The target, the addiction module toxin RelE from Pseudomonadota: MARVEWTKHALKQLKSIPGNYRKAISEKISMLQRYPALVANLDIKKMAGGEGEFRMRVGDYRVIYRIENGEPVVITIQRIARRTSTTY

The starting nanobody: EVQLVESGGGLVQPGGSLRLSCTASGMISEILYMGWYRQAPGNQRELAATISNKGRPYYADSVKGRFTISRDKNTVYLQMNSLKPEDTAVYYCHLLFTDEDDRVKEYWGQGTQVTVSS

Modelled complex:
Amino acid sequence: MARVEWTKHALKQLKSIPGNYRKAISEKISMLQRYPALVANLDIKKMAGGEGEFRMRVGDYRVIYRIENGEPVVITIQRIARRTSTTY
Amino acid sequence: EVQLVESGGGLVQPGGSLRLSCTASGMISEILYMGWYRQAPGNQRELAATISNKGRPYYADSVKGRFTISRDKNTVYLQMNSLKPEDTAVYYCHLLFTDEDDRVKEYWGQGTQVTVSS
């Protein structure tokens, strides 16, 4: 099981998101605790140019997170941003 | 298409050893993790051991000291020593990987039976 941690930036972003979307995002993030097993319907891509950064889409939002291997594995939510244009 | 080829299961007496192997092939851009999960009758599938793309192993408490996971390229191995009846289960190879579009996906093997009995 993985431990989920949050940057201050990501927490601030989450609090600014409307309540129904915030609940959906929180639920999908809690599913990351099963890492490395994935739960069906997670939409995850590995991001280029970085050490272990990943993007998970939840509706109109994307959750950017890093994975640090260890005991336990730590997943750090870096930022949450609304999708506004074509994704690279 | 992704494929996992598993081998090495069987019937063994308590205290015996088995070595499982699993080779991943197909349209895989990067392997992130490989590992073994197991499911005994009436139980949920549980993690036994995993190994990351950097070679870091992880073991469930129930198998620590008896099982050793290792990886050579696209093949993961599970050396199972000092086997106990409670290790009896179907062992599933698990692959976490990226495809050509960098999507993170998982794939499960068909499973191999390990039976520890007198």

The site combines a target strand, D43 to K46, and the strand residue F54 with loops around Y35 to L38 and N69 to E71. The binder's CDR3 pairs backbone to backbone with that strand and reaches L38, CDR1 meets K46, F54 and the Y35–P36 patch, and CDR2 lies against G70 and E71. Numbering runs sequentially along each chain, without an antibody scheme. All structures and binding changes here are computed, and none has been confirmed by measurement.

## Candidate 1: R56N

Carrying R56N, the binder probably binds no differently from the starting design, which remains the working design. In CDR2, R56 rests against target G70, whereas the shorter asparagine only grazes N69 and G70. Binder Y37 gains a hydrogen bond to the target's A37 backbone. The arginine contact seems to contribute little.

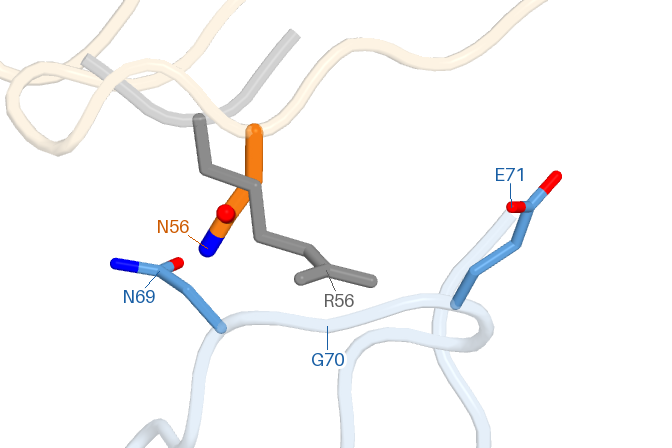
R56N near target N69, G70 and E71, with the old side chain in gray, the new one in orange and target residues in blue. The close-ups each come from a single predicted structure, whose polar contacts are dashed; the discussion ignores those that don't recur across predictions.

## Candidate 2: Y33F and L96R

Should Y33F and L96R be made together, predicted recognition of the target deteriorates sharply. Y33 in CDR1 covers target Y35, P36 and N69, hydrogen bonding to N69, while L96 in CDR3 lies on Y35, P36 and L38. The variant has no reliable docked structure. Forcing a charge into that hydrophobic patch could be costly, but the two replacements cannot be separated.

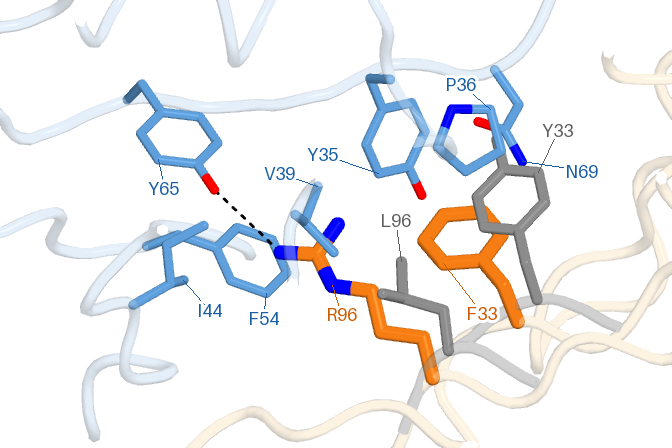
Y33F and L96R with target residues including Y35, P36 and N69.

## Candidate 3: L32F and R56K

With L32F and R56K, computed binding is judged far worse than the working design's. L32 in CDR1 sits against target F54 and R56 against G70, but the variant cannot be placed with confidence. Since position 56 tolerates asparagine, I suspect the larger ring crowds F54, though L32F is not tested alone.

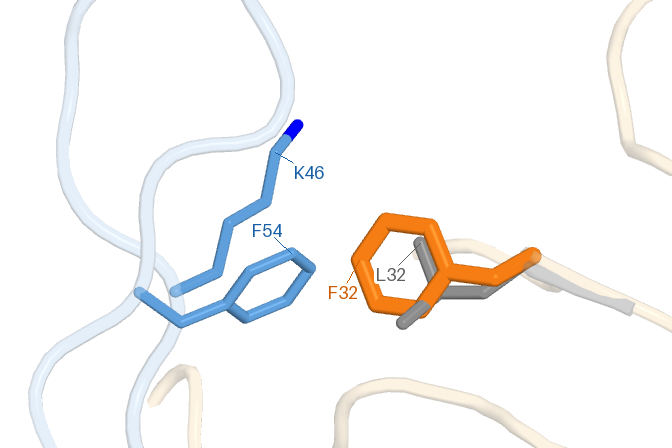
L32F beside target K46 and F54.

## Candidate 4: H94D

The predicted effect of H94D on binding is strongly unfavorable. H94, at the base of CDR3, only brushes target P36 and A37, and the variant yields no dependable complex. So light a contact does not explain the loss; a carboxylate may be poorly solvated in this nonpolar spot.

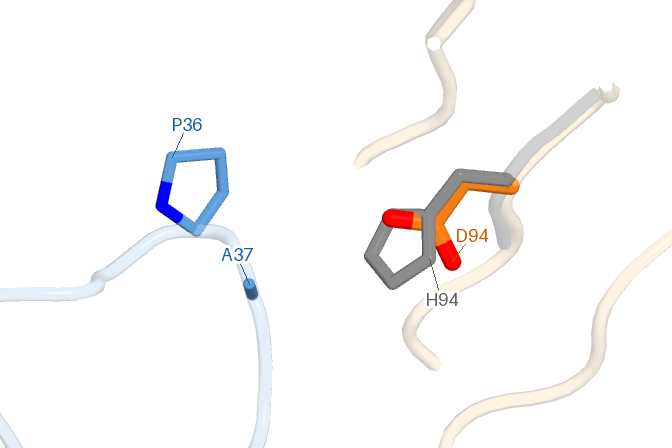
H94D next to target P36 and A37.

## Candidate 5: H94W

Introduced into the working design, H94W produces a large loss in modelled binding. Again no credible arrangement replaces the histidine's light touch on target P36 and A37. With both a small acid and a large aromatic faring badly, the position may have strict needs of size and polarity, or may support CDR3 itself.

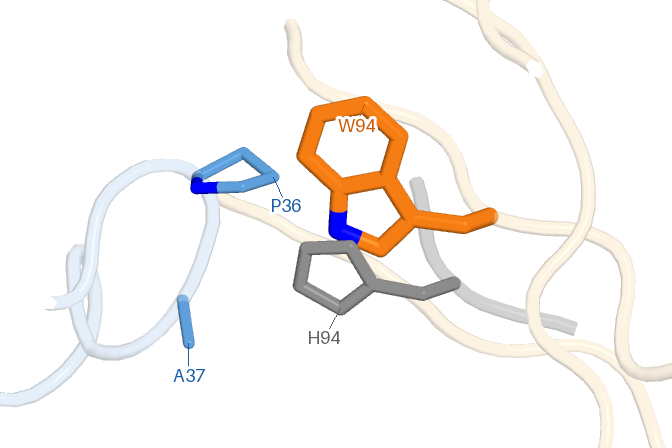
H94W next to target P36 and A37.

## Candidate 6: V104I

V104I is worth a look, because it is predicted to impair binding severely. V104 in CDR3 makes a main-chain hydrogen bond with target I44 and nestles against I44, K45 and F54. With isoleucine, the binder's position becomes uncertain. Backbone pairing holds this side chain close to the target, so there may be no room for another methylene.

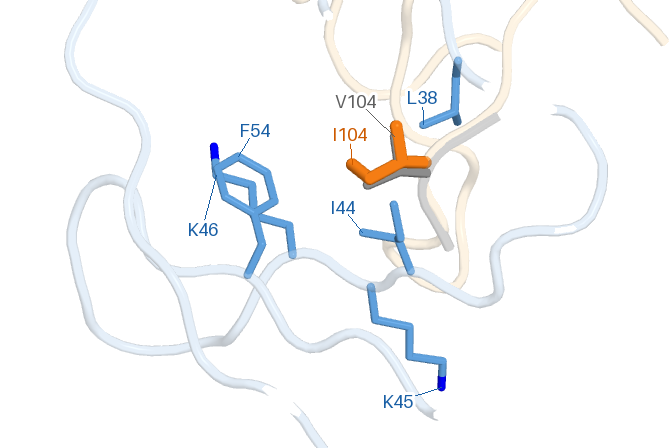
V104I among target L38, I44, K45, K46 and F54.

## Candidate 7: R56E

Carrying R56E, the binder is probably about as strong as the working design. The glutamate gives up the contact with target G70 and just skims N69, while binder Y58 picks up target M1. Tolerating a charge reversal suggests that position 56 is peripheral.

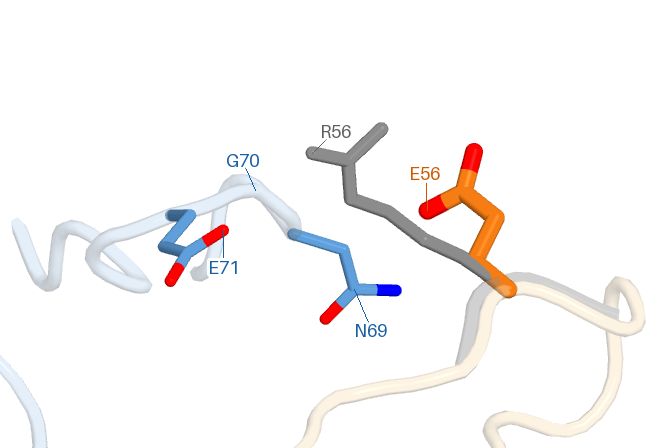
R56E near target N69, G70 and E71.

## Candidate 8: E106M

Should E106M be made, recognition is expected to deteriorate greatly. E106 in CDR3 lies against target L38 and hydrogen bonds to its backbone; the methionine variant has no trustworthy pose. Methionine has similar reach but is a poor hydrogen-bond acceptor, which points to that bond as an anchor.

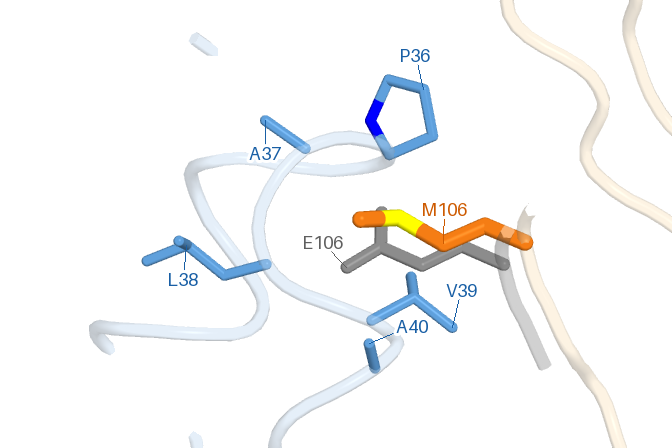
E106M beside the target loop from P36 to A40.

## Candidate 9: Y58L and R103Q

With Y58L and R103Q, computed binding is judged better, and this becomes the working design. In CDR2, leucine keeps the tyrosine's contact with target E71. In CDR3, R103 forms a salt bridge with target D43 but lies against K45 and near R55, both positive. Glutamine instead hydrogen bonds to D43 and the I44 backbone, and binder Y37 gains a bond to the target's A37 backbone. Relief of repulsion is plausible, although neither replacement can take the credit alone.

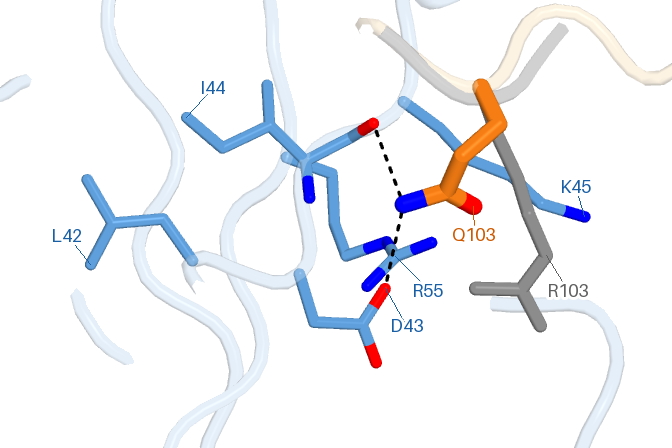
R103Q with target D43, I44, K45 and R55.

## Candidate 10: D102N

The predicted effect of D102N is favorable, and it is carried forward. Both residues make the same main-chain hydrogen bond from CDR3 to target K46, and binder L58 slips off target E71 in this model. The contacts do not explain the gain; perhaps a neutral side chain suits the loop better.

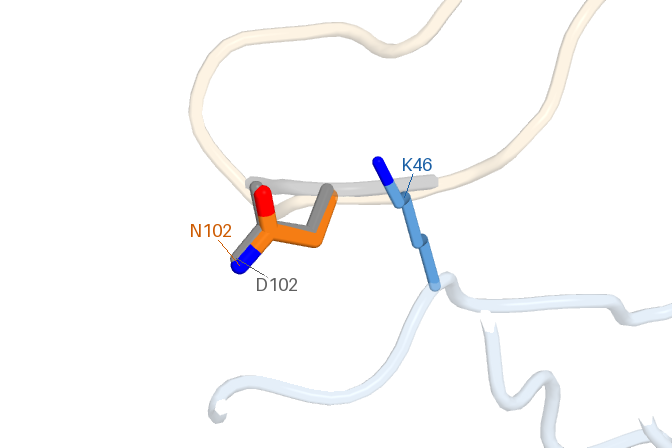
D102N beside target K46.

## Candidate 11: Y33N

Introduced into the working design, Y33N produces a predicted gain in binding and is kept. The tyrosine's contacts with target Y35 and N69 disappear, hydrogen bond included, leaving asparagine on P36. Binder T50 now reaches P36, S52 reaches N69 and E30 rests on K46, though L96 loses P36. The smaller residue may let its neighbors settle closer. The lost hydrogen bond also now looks an unlikely cause of candidate 2's result.

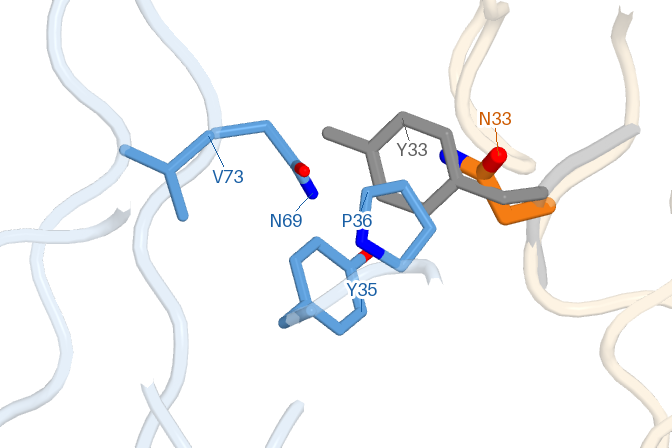
Y33N with target Y35, P36, N69 and V73.

## Candidate 12: E30D and R56S

The pair E30D and R56S deserves a look, because it leaves predicted binding about where it is. In CDR1, aspartate keeps the salt bridge to target K46 without the glutamate's packing. Serine touches N69 alone, where R56 now touches N69 and G70, and binder S52 loses N69. These small contacts seem dispensable, and the working design stands.

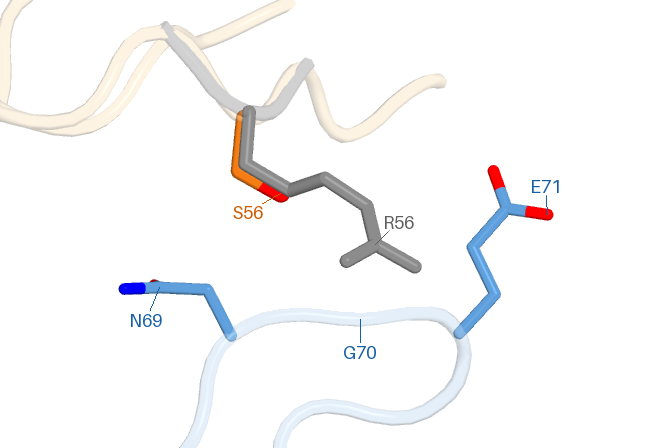
R56S near target N69, G70 and E71.

## Candidate 13: D101S and E106W

Carrying D101S and E106W, the binder is probably much weaker than the working design. Position 101 in CDR3 hardly meets target K45 either way. Tryptophan spreads over target L38, V39 and A40 but forfeits the hydrogen bond to the L38 backbone. Binder R56 gains a bond to the N69 backbone and W108 reaches A37, while H94 loses P36. As with E106M, the missing anchor is the likelier cause, though D101S is not excluded.

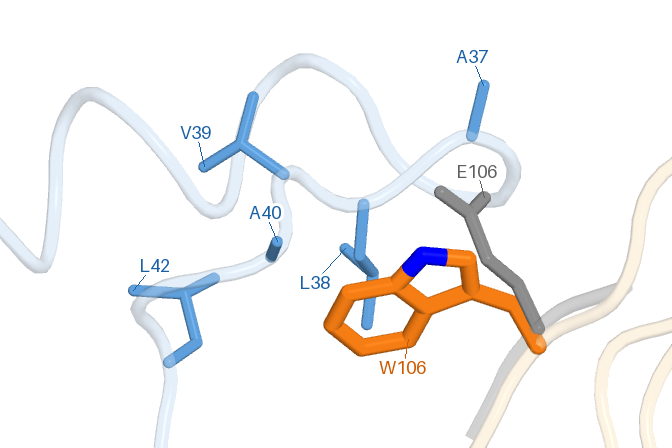
E106W against target A37, L38, V39, A40 and L42.

## Candidate 14: N102G

Should N102G be made, recognition is predicted to continue essentially unaltered, so asparagine stays. Glycine keeps the main-chain bond to target K46. The earlier gain therefore probably comes from removing the aspartate, with little owed to the amide.

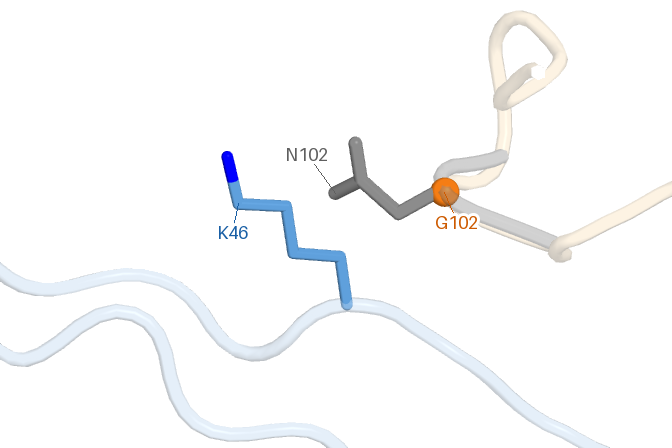
N102G beside target K46.

## Candidate 15: L96W and E106G

With L96W and E106G, computed binding is judged far worse. Tryptophan keeps the leucine's contacts with target Y35 and L38 and adds P36, but glycine loses the hydrogen bond to L38 and scarcely reaches it. Binder E30 stops packing against K46, and S52 leaves N69. The result fits the other losses at 106, although bulk at 96 may contribute.

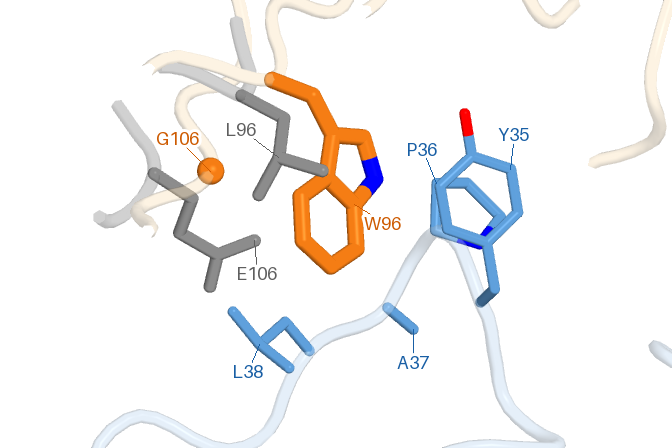
L96W and E106G with target Y35, P36, A37 and L38.

## Candidate 16: D101N

The predicted effect of D101N is essentially null, and it is not adopted. Both residues lie at the fringe of target K45, and binder L96 loses its contact with L38. Unlike position 102, this one seems indifferent to losing its charge.

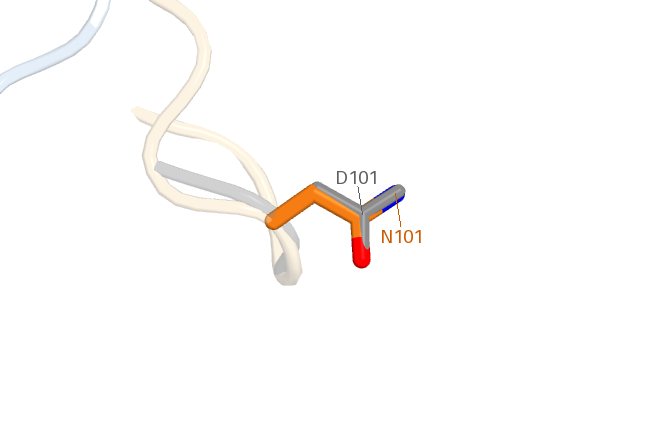
D101N, with no target residue close enough to be drawn.

## Candidate 17: E106D

Introduced into the working design, E106D produces no net change in modelled binding, so glutamate stays. Aspartate preserves both the contact with target L38 and the bond to its backbone. Binder L96 regains P36, while E30 loses packing on K46. This is the only replacement at 106 to keep the carboxylate and the only one tolerated, which supports the anchor interpretation.

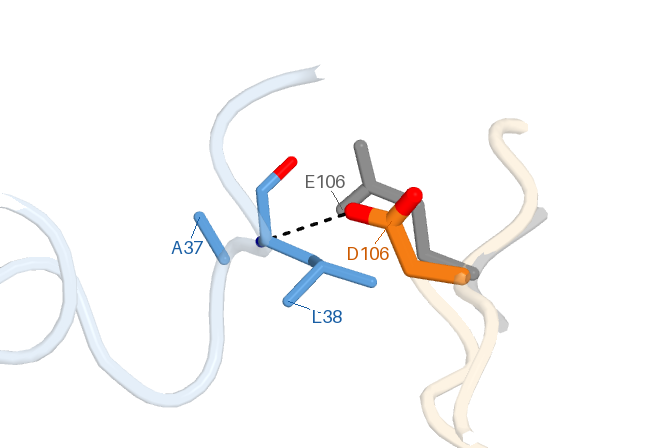
E106D beside target A37 and L38.

## Candidate 18: L58M and T98Q

The pair L58M and T98Q merits a look, because it is predicted to impair binding. L58, back against target E71 in the working design, gives way to a methionine lying on P36 and V73. In CDR3, glutamine presses on target K46, which threonine only grazes. Binder E30 loses its packing there, and L96 gains P36. Glutamine may crowd E30, but either replacement could be responsible.

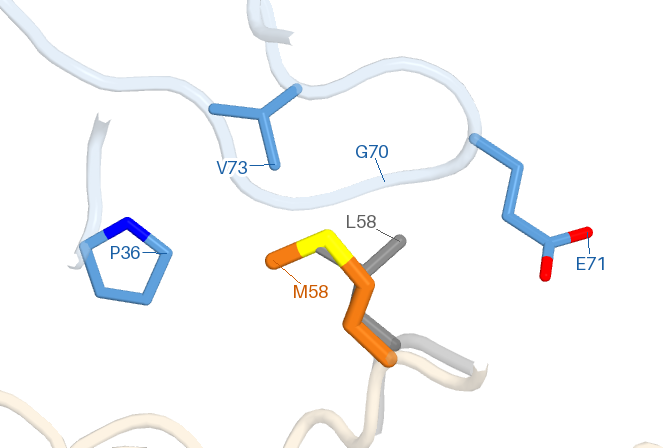
L58M with target P36, G70, E71 and V73.

## Candidate 19: K54Y

Carrying K54Y, the binder probably binds much as the working design does, and lysine is retained. K54 in CDR2 forms a salt bridge with target E51, and tyrosine lies against the same residue. Either the packing compensates or the salt bridge is worth little.

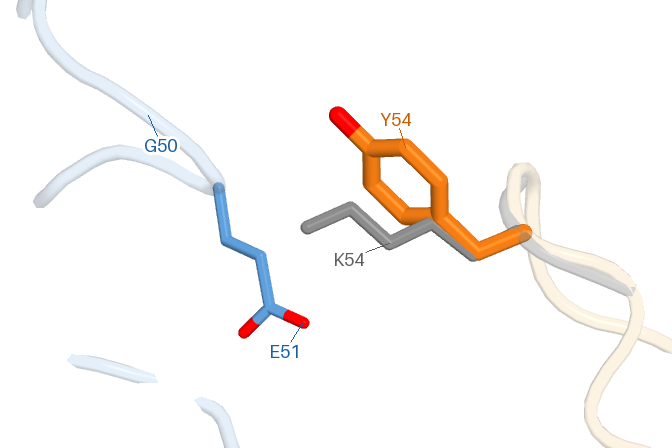
K54Y near target G50 and E51.

## What the target wants

The best design is candidate 11, which carries Y33N, Y58L, D102N and R103Q. It has a confidently modelled interface and is predicted to bind far better than the start.

Its sequence: EVQLVESGGGLVQPGGSLRLSCTASGMISEILNMGWYRQAPGNQRELAATISNKGRPLYADSVKGRFTISRDKNTVYLQMNSLKPEDTAVYYCHLLFTDEDNQVKEYWGQGTQVTVSS

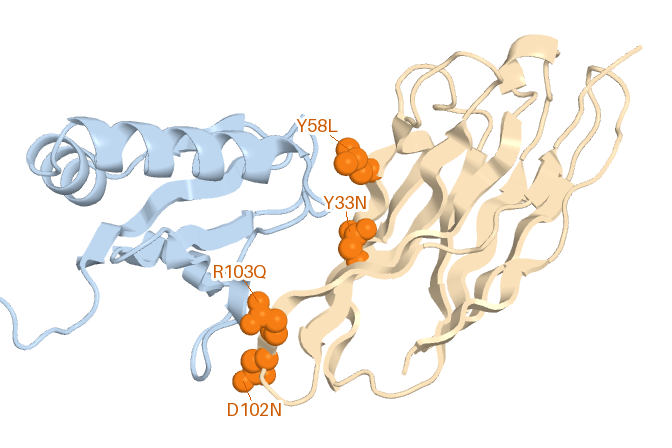
The final complex, with the target in pale blue, the binder in pale orange and side chains that differ from the start as orange spheres.

The predictions favor a CDR3 that pairs with the target strand through the backbones of binder residues 102 and 104. They prefer a neutral residue at 102, valine at 104 against I44, K45 and F54, and a carboxylate at 106 to bond with the L38 backbone. Glutamine at 103 suits the mixed charges of target D43, K45 and R55, though it is tested only alongside leucine at 58.

Around the target's Y35–L38 loop, they favor asparagine over tyrosine at binder position 33 and keeping H94 and L96. L32 against target F54 and an acid at 30 facing K46 also look worth retaining. Binder positions 54, 56 and 101 appear more forgiving.

The changes to avoid, on these predictions, are losing the carboxylate at 106, enlarging 104, and putting aspartate or tryptophan at 94. Bulkier residues at 32 and 96 are also suspect, though both are tried only in pairs.